# Reshaping a minibinder against a fungal peptidoglycan-binding domain 1 protein

The surface that the binder covered on its target, a fungal peptidoglycan-binding domain 1 protein, was largely polar. It consisted mostly of loops rich in serine, threonine and glycine, bordered by short stretches of strand and helix. The 64-residue minibinder met this surface with its N-terminal loop and two helices.

Target sequence: MKFTSAISALAFLTCVSASGTPLTQAQAQARLVPNGITASSSGGCTDRTVSTCTSYQGILSGTVDGVITLKNAAGLGSLVITGGTEVGHAGGTYSHANGYKVDVRHSTTLDNYIKSAFTKIANRGDGYPQWQAASGNIYCDEGSHWDITYY

Starting binder sequence: QVYTEEQRALFRELYRIADEAVEKSGDAEASERIDREFQDAIDNGEGSDQEIFEKYAARLRALQ

Structure prediction before any mutation:
């Protein structure tokens, strides 16, 4: 087998992006928590119908894989998700509600990793700065958190 | 969760102060610890958002 013929030369790419399949809350937690990735919310809840919860219900497996890869590539001991599929986020095809996005807390280590590893691109239409990985995934600095899209 | 516009403004200002503190003190570890505690305090409702901001901004400025 050759990397060029398989395109499964995914081992060559530093970032692999795939949509995957929708997960339940429990399925996403079972993948995230052992990897040191936890959620935080003011409501202390995971109900996707409540905007102050942080929910994984319906998150795509590619998004979960992407945030685990990010946490490990940045050398973090832990990472906190502050937004998933819960209501109140912007709509669209590649939205939180459709399972393509997570919001994650800033940290100095994470911030430095994103800004050094990825390419600064034009600001988002609302003015927030953003960086793009070679995979096409987008990391938007919304001030309170990173808004990350895993395509 | 969806943060309010007021919370988002406080986060931006706190992180601006944190960047300045690290630039002047060189103590990125202390700044990161203070930032994490701030984020926890906001999420846990450990006071009004303004009171929380003022407490942690003062701690960051003290690093300078």
């Amino acid at each position: 087998m050759k990397f060029t013929s398989a395109i499964s030369a995914l081992a060559f790419l530093t970032c692999v992006s795939a949509s995957g399949t929708p997960l339940t809350q429990a399925q996403a937690q079972a993948r995230l928590v052992p990897n040191g990735i936890t959620a935080s919310s003011s409501g202390g809840c995971t109900d996707r119908t409540v905007s102050t919860c942080t929910s994984y219900q319906g998150i795509l497996s590619g998004t979960v894989d992407g945030v685990i890869t990010l946490k490990n590539a940045a050398g973090l001991g832990s990472l906190v998700i502050t937004g998933g599929t819960e209501v109140g986020h912007a709509g669209g095809t590649y939205s939180h509600a459709n399972g393509y996005k997570v919001d994650v807390r800033h940290s100095t280590t994470l911030d430095n990793y994103i800004k050094s590893a990825f390419t600064k691109i034009a600001n988002r239409g609302d003015g927030y700065p953003q960086w793009q990985a070679a995979s096409g995934n987008i990391y938007c600095d919304e001030g309170s958190h990173w808004d990350i899209t895993y395509y | 969760q969806v943060y309010t516009e007021e919370q988002r403004a406080l986060f931006r200002e706190l992180y601006r102060i944190a960047d300045e503190a690290v630039e002047k003190s060189g103590d990125a570890e202390a700044s990161e610890r203070i930032d994490r505690e701030f984020q926890d305090a906001i999420d846990n409702g450990e006071g009004s958002d303004q009171e929380i901001f003022e407490k942690y901004a003062a701690r960051l400025r003290a690093l300078q």

All structures here were modeled rather than measured, so every effect on binding should be read as a prediction. Each design was built on and compared with the reference, meaning the best design up to that point. Replacements always refer to the binder.

## Design 1: Tyr3Phe

Tyr3, in the binder's N-terminal loop, rested against target Thr82. Replacing it with phenylalanine was predicted to diminish binding. The new ring only grazed target Thr82, Ser144 and His145, although binder Asp43 picked up a contact with target Ser41. The missing hydroxyl may have helped seat the ring on this polar surface.

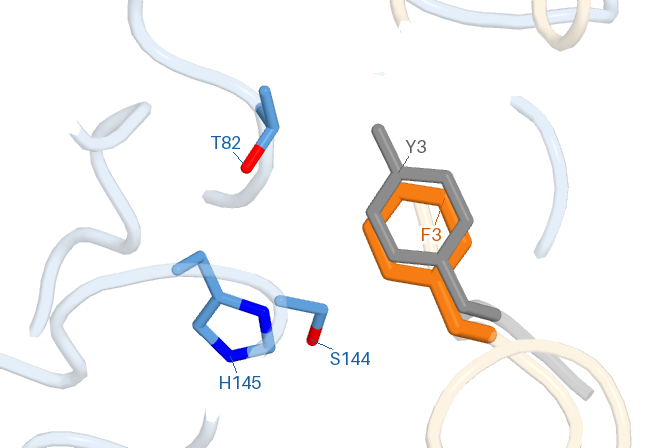
Tyr3Phe beside target Thr82, Ser144 and His145, with the old side chain in gray, the new one in orange and target residues in blue. Here and below, any dashes link polar atoms that lie close in one sampled model; the text goes by what most predictions agree on, which may be fewer bonds.

## Design 2: Arg8Leu

In the first helix, Arg8 formed a salt bridge with target Glu142 and leaned on Ser144. Leucine brought a large predicted loss, and the binder could no longer be placed reliably. A side chain unable to make any polar interaction was probably a poor partner for this loop.

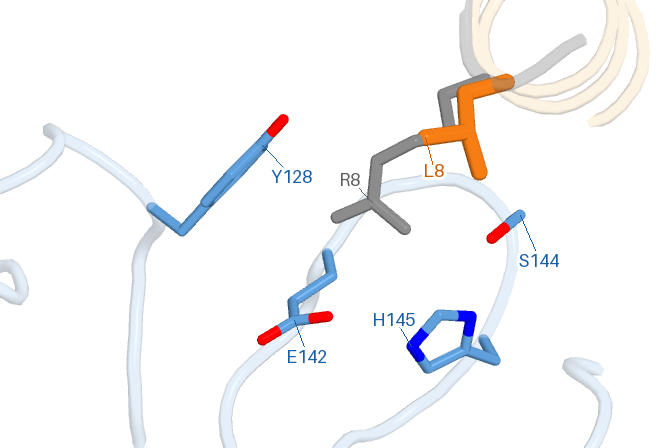
Arg8Leu with target Tyr128, Glu142, Ser144 and His145.

## Design 3: Asp43Leu

Asp43, in the second helix, hydrogen-bonded to target Ser40 and paired with the positive charge of Arg105. The leucine design ranked far lower, and its binding mode was uncertain. Leucine is close to aspartate in shape but can make neither interaction, which suggested that the carboxylate mattered.

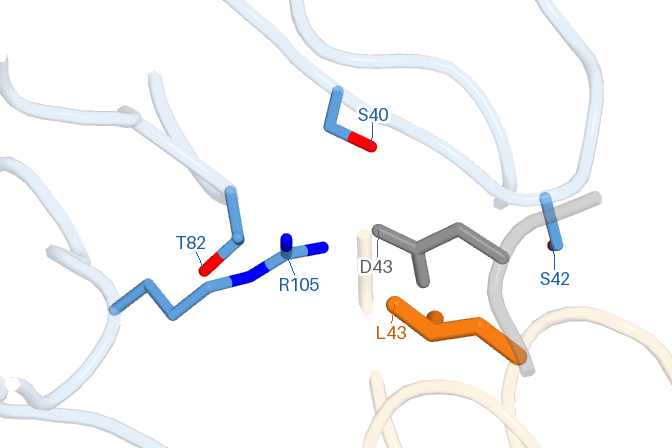
Asp43Leu near target Ser40, Ser42, Thr82 and Arg105.

## Design 4: Tyr15Phe

Tyr15 lay in the first helix against target His106, Gly143 and Ser144. Phenylalanine, which lacks only the hydroxyl, was far inferior by the score and gave no trustworthy complex. No hydrogen bond had been seen for that hydroxyl, so the contacts did not explain the result.

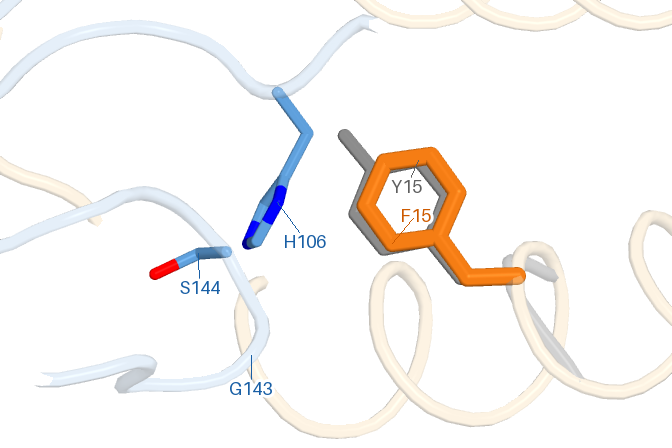
Tyr15Phe overlaid on the reference pose, with target His106, Gly143 and Ser144.

## Design 5: Glu32Leu

Glu32, in the second helix, touched Thr108 at the start of a target helix. Leucine was predicted to diminish binding sharply, leaving the binder's position unresolved. The first turn of a helix exposes backbone NH groups, which may have favored a carboxylate over a hydrocarbon.

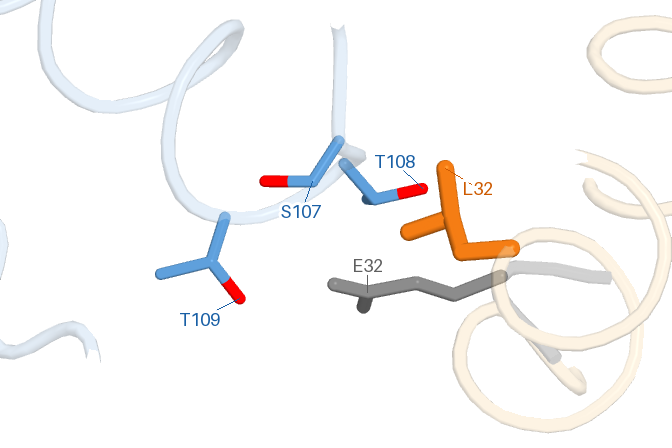
Glu32Leu superimposed on the reference pose, beside target Ser107, Thr108 and Thr109.

## Design 6: Asp43Phe

This replacement put an aromatic ring where Asp43 had engaged target Ser40 and Arg105. The result was a large predicted loss, with no dependable placement. A ring can stack against arginine, but here it apparently could not stand in for a salt bridge and a hydrogen bond.

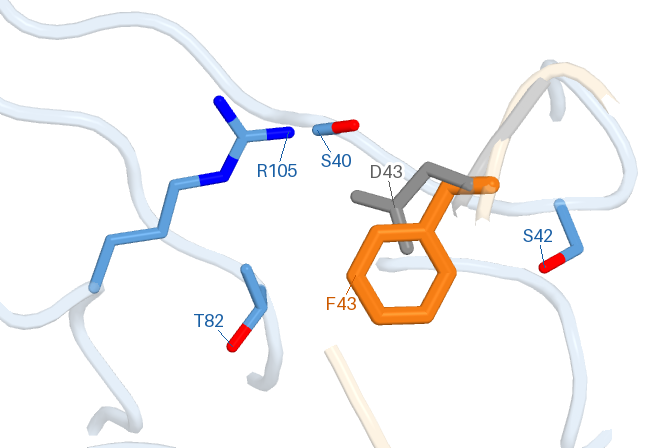
Asp43Phe laid onto the reference pose, with target Ser40, Ser42, Thr82 and Arg105.

## Design 7: Glu32Tyr

Tyrosine took the place of Glu32 and its contact with target Thr108. The design ranked far lower and did not dock convincingly. Since tyrosine can hydrogen-bond, the likelier problems were its bulk or its lack of negative charge.

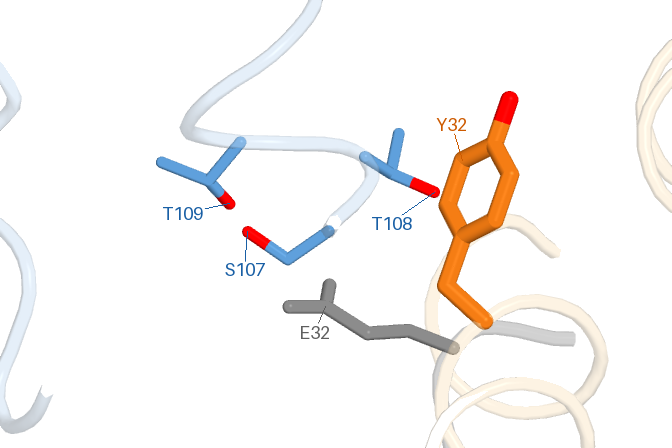
Glu32Tyr set on the reference pose, next to target Ser107, Thr108 and Thr109.

## Design 8: Gln1Tyr

The binder's first residue, Gln1, nestled against target Ser41 and Thr52 and hydrogen-bonded to Ser42, while its backbone bonded to Cys53, Thr54, Thr82 and Glu86. Tyrosine here was far inferior by the score, and no reliable arrangement emerged. A large ring may have prevented the terminus from settling into that network.

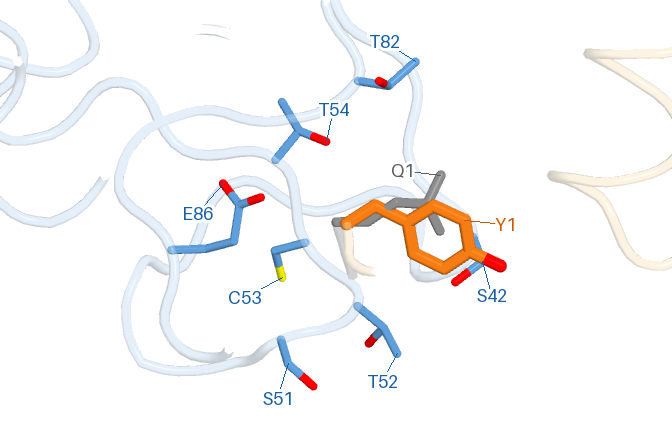
Gln1Tyr among target Ser42, Thr52, Cys53, Thr54, Thr82 and Glu86.

## Design 9: Arg8Asn + Ser31Thr + Asp35Glu

Arg8 contacted target Glu142 and Ser144, whereas Ser31 and Asp35, both in the second helix, had no stable partner on the target. Together, the replacements were predicted to boost binding greatly, and this design became the reference.

Asn8 hydrogen-bonded to target Ser144, Thr31 stayed clear of the target, and Glu35 just reached Thr108. Binder Gln39 also gained a hydrogen bond to the backbone of target His106. No single replacement could be credited, but the salt bridge to Glu142 was dispensable in this combination. Unlike leucine, asparagine kept position 8 polar.

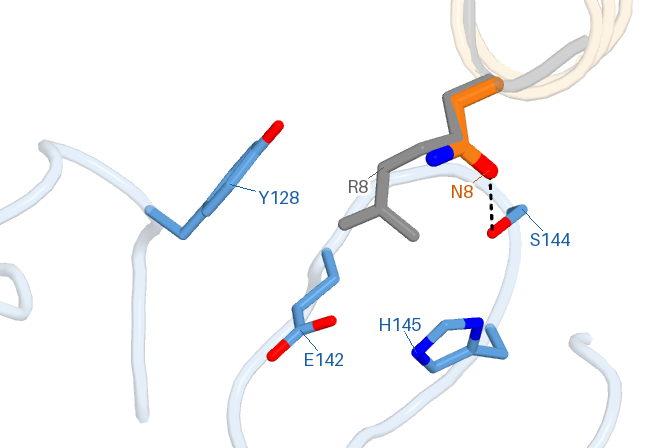
Arg8Asn with target Tyr128, Glu142, Ser144 and His145.

## Design 10: Leu14Phe

Leu14, in the first helix, made no lasting contact with the target. Phenylalanine gave a predicted gain and was carried into the new reference. It did not touch the target either, yet binder Glu35 now hydrogen-bonded to both the backbone and side chain of target Thr108. The effect was presumably indirect, perhaps through altered packing of the binder's helices.

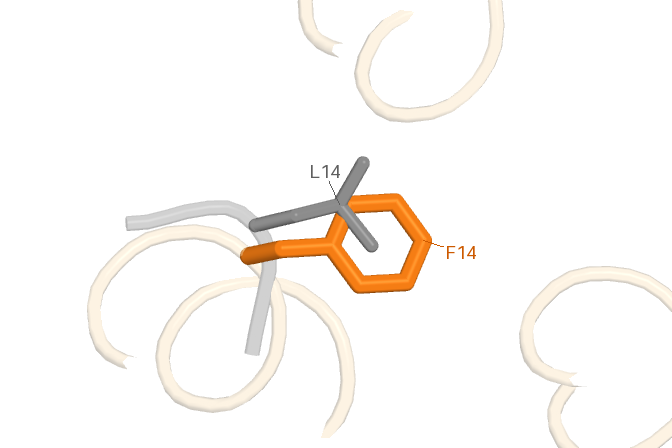
Leu14Phe, with no target residue close enough to be drawn.

## Design 11: Gln39Lys

In the second helix, Gln39 lay against target Arg105 and hydrogen-bonded to the His106 backbone. With lysine, the design ranked far lower and had no well-defined binding mode. A positive charge beside Arg105 was probably repulsive, and the amide was gone as well.

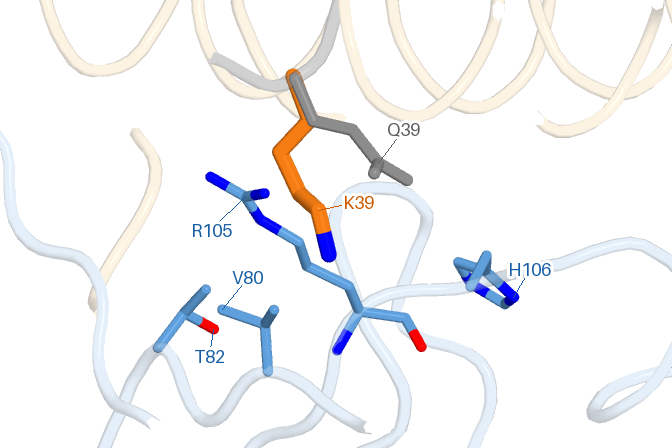
Gln39Lys overlaid on the reference pose, with target Val80, Thr82, Arg105 and His106.

## Design 12: Phe11Asn

Phe11, in the first helix, covered target Gly143 and Ser144. Asparagine was predicted to diminish binding severely, and the modeled complex became unreliable. Glycine leaves the backbone open to a flat ring, and a small polar side chain probably could not supply the same cover.

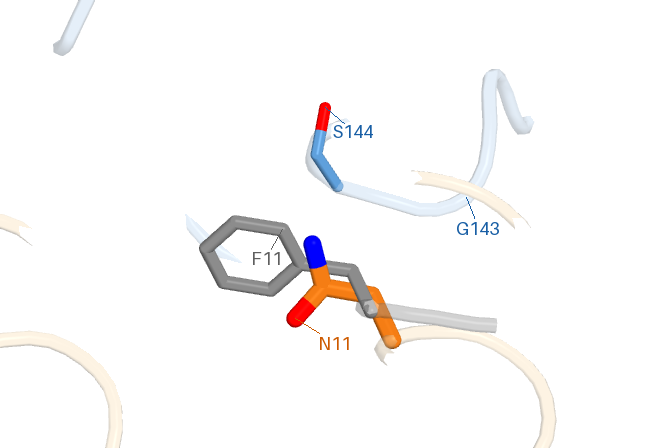
Phe11Asn facing target Gly143 and Ser144.

## Design 13: Glu5Pro + Phe11Asp + Glu35Tyr

In the reference, Glu5 of the first helix hydrogen-bonded to target Tyr128, Phe11 sat on Gly143 and Ser144, and Glu35 bonded to Thr108. Replacing all three produced a large predicted loss and left the docking uncertain. Each replacement removed a group used at the interface, so the blame could not be divided, though the result echoed that of Phe11Asn.

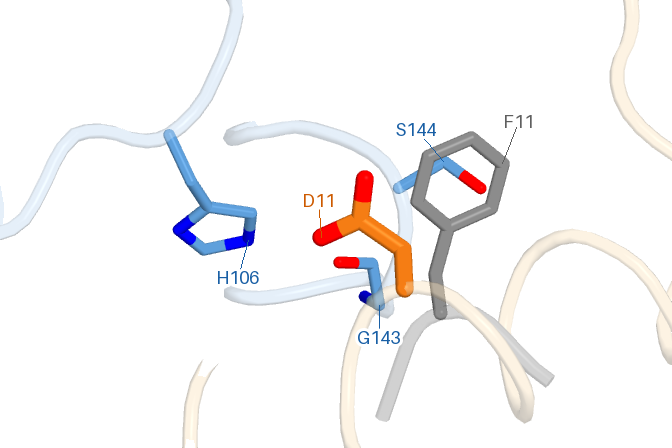
Phe11Asp near target His106, Gly143 and Ser144.

## Design 14: Gln1Phe + Phe11Met + Arg12Leu

Gln1 held the terminal hydrogen-bond network, Phe11 lay on target Gly143 and Ser144, and neighboring Arg12 touched Gly143 and bonded to Tyr128. This combination was far inferior by the score.

Met11 preserved the packing, and Leu12 touched both former partners without the hydrogen bond. Phe1 lay against target Ser40, Ser41, Ser42 and Thr82, but kept only the backbone bond to Thr82. Binder Val2 lost its hold on target Ser51, Gly88 and His89. Binder Asp19 gained a salt bridge to target Lys115 while approaching the like-charged Asp111. The disrupted terminus was a plausible cause, though it was not isolated.

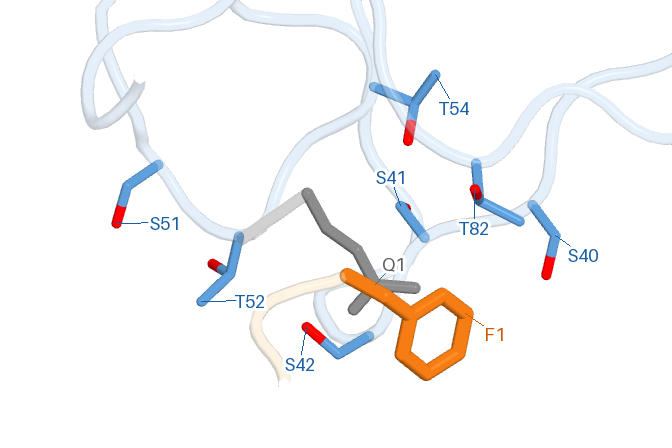
Gln1Phe with target Ser40, Ser41, Ser42, Ser51, Thr52 and Thr82.

## Design 15: Gln1Asp + Tyr3Trp + Glu5Asp

Alongside the Gln1 network, Tyr3 now rested on target Ser144 and His145, and Glu5 bonded to Tyr128. The design with these three replacements ranked far lower.

Asp1 retained most of the network but lost the bond to target Thr54. Trp3 touched only Ser144, the shorter Asp5 no longer reached Tyr128, and binder Phe11 slipped off Gly143. Small losses may have added up, or the new charge at position 1 may have been unfavorable near target Glu86.

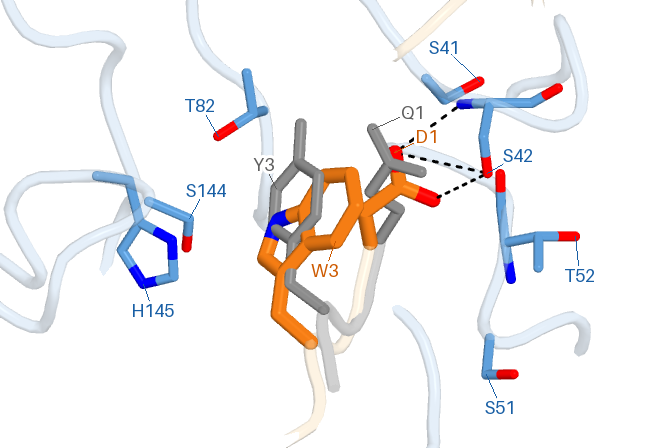
Gln1Asp + Tyr3Trp with target Ser41, Ser42, Thr52, Thr82, Ser144 and His145.

## Design 16: Gln1Val + Val2Tyr + Tyr3Arg

Gln1 had its hydrogen-bond network, and Tyr3 its contacts with target Ser144 and His145. Between them, Val2 made a backbone bond to Ser51 and fitted against Gly88 and His89. Replacing the whole segment led to a large predicted loss, with no credible placement. The loop probably needed a close fit, but any of the replacements could have spoiled it.

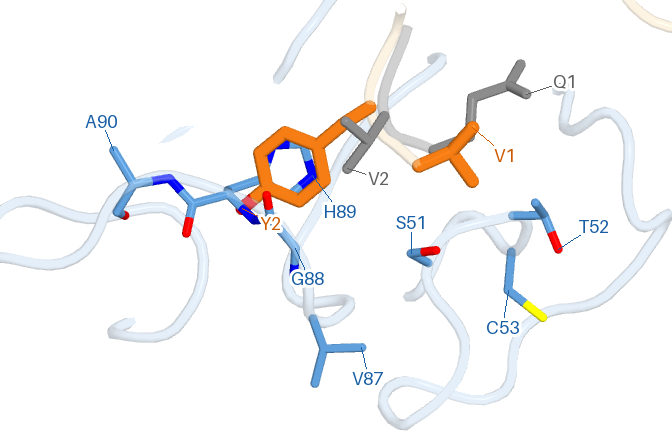
Gln1Val + Val2Tyr laid onto the reference pose, with target Ser51, Thr52, Cys53, Gly88 and His89.

## Design 17: Glu32Asp

By this stage, Glu32 touched target Thr108 and hydrogen-bonded to the backbone and side chain of Thr109. Shortening it to aspartate was predicted to boost binding, and the design became the reference.

Asp32 kept the bonds to Thr109 and added one to the Thr108 backbone. The shorter carboxylate seemed to cap the target helix better, something neither leucine nor tyrosine could offer. Elsewhere, binder Arg12 gained a bond to the backbone of target Glu142, while the Glu5 bond to target Tyr128 and some packing by Tyr3 and Phe11 disappeared.

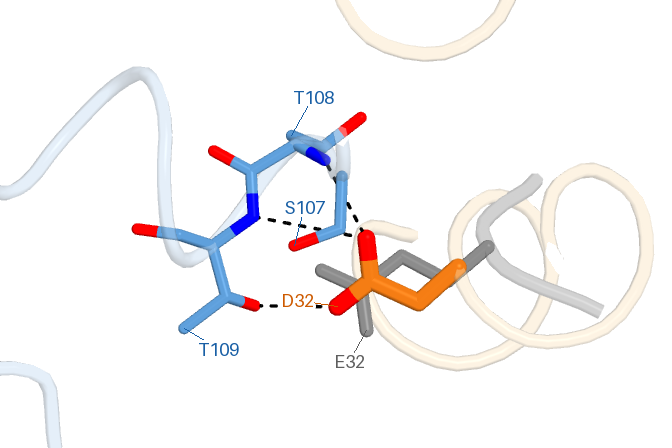
Glu32Asp beside target Ser107, Thr108 and Thr109.

## Design 18: Glu35Asp

Glu35 lay along target Ser107 and hydrogen-bonded to the backbone and side chain of Thr108. Restoring the original aspartate was far inferior by the score. Asp35 merely brushed His106 and Ser107. Binder Asp32 lost its bond to the Thr109 backbone, and binder Arg36 left target Ser78 and Val80. Glutamate's extra methylene was probably needed to reach Thr108, suggesting that Asp35Glu had contributed to the predicted gain in design 9.

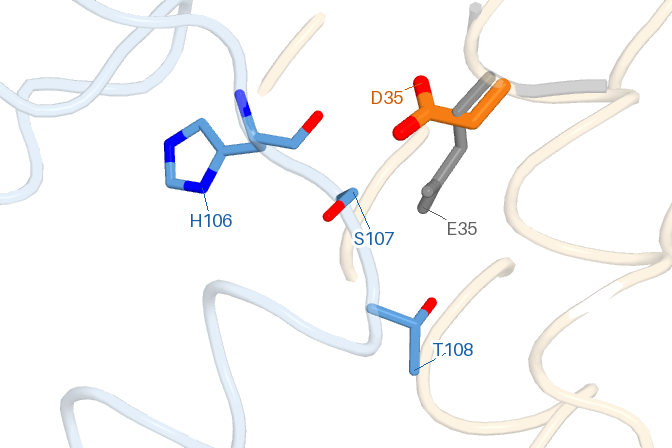
Glu35Asp with target His106, Ser107 and Thr108.

## Design 19: Asp40Thr

Asp40, in the second helix, formed a salt bridge with target Arg105. Threonine was predicted to diminish binding strongly. It found no stable partner, and binder Arg36 moved away from target Ser78, Val80 and Arg105. Besides pairing with Arg105, the aspartate may have offset the repulsion between the two arginines.

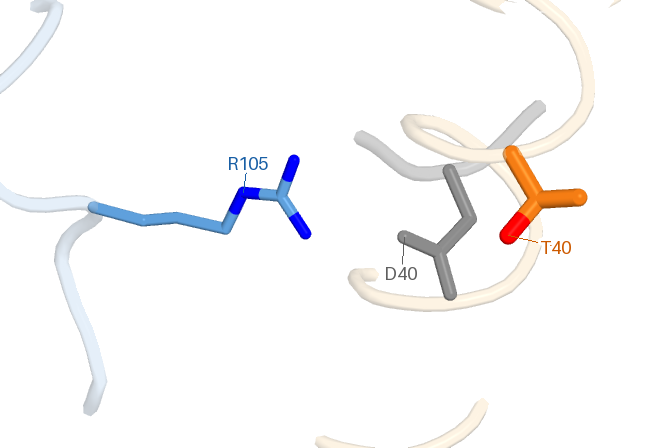
Asp40Thr opposite target Arg105.

## The best design

Design 17 was the best overall. It carried Arg8Asn + Leu14Phe + Ser31Thr + Glu32Asp + Asp35Glu, ranked far higher than the starting binder, and had a confidently modeled interface.

Final binder sequence: QVYTEEQNALFREFYRIADEAVEKSGDAEATDRIEREFQDAIDNGEGSDQEIFEKYAARLRALQ

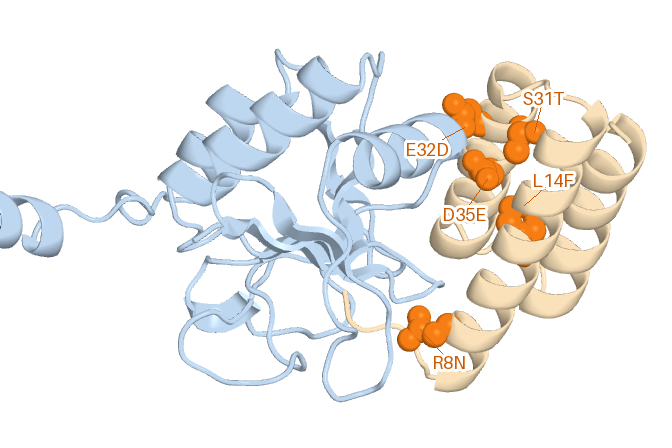
The final complex, with the target in pale blue, the binder in pale orange and side chains that differ from the start as orange spheres.

## What the predictions favored

This target favored well-placed polar groups, especially carboxylates on the binder's second helix. Asp40 and Asp43 paired with target Arg105, with neutral Gln39 alongside. Asp32 and Glu35 bonded to the start of the target helix at Thr108 and Thr109, where length mattered: short at position 32 and long at 35.

On the first helix, the predictions favored the rings of Phe11 near target Ser144 and Tyr15 against His106. The best design also had polar Asn8 and Arg12 beside the Glu142 to Ser144 loop, and Phe14 away from the interface. At the terminus, Gln1 and Val2 held a backbone hydrogen-bond network, and no design that altered the first three residues ranked higher.

The predictions argued against hydrophobic or aromatic substitutes for the interface acids, lysine beside target Arg105, a ring at position 1, leucine at 8, a small polar residue at 11, and removal of the hydroxyl from Tyr3 or Tyr15.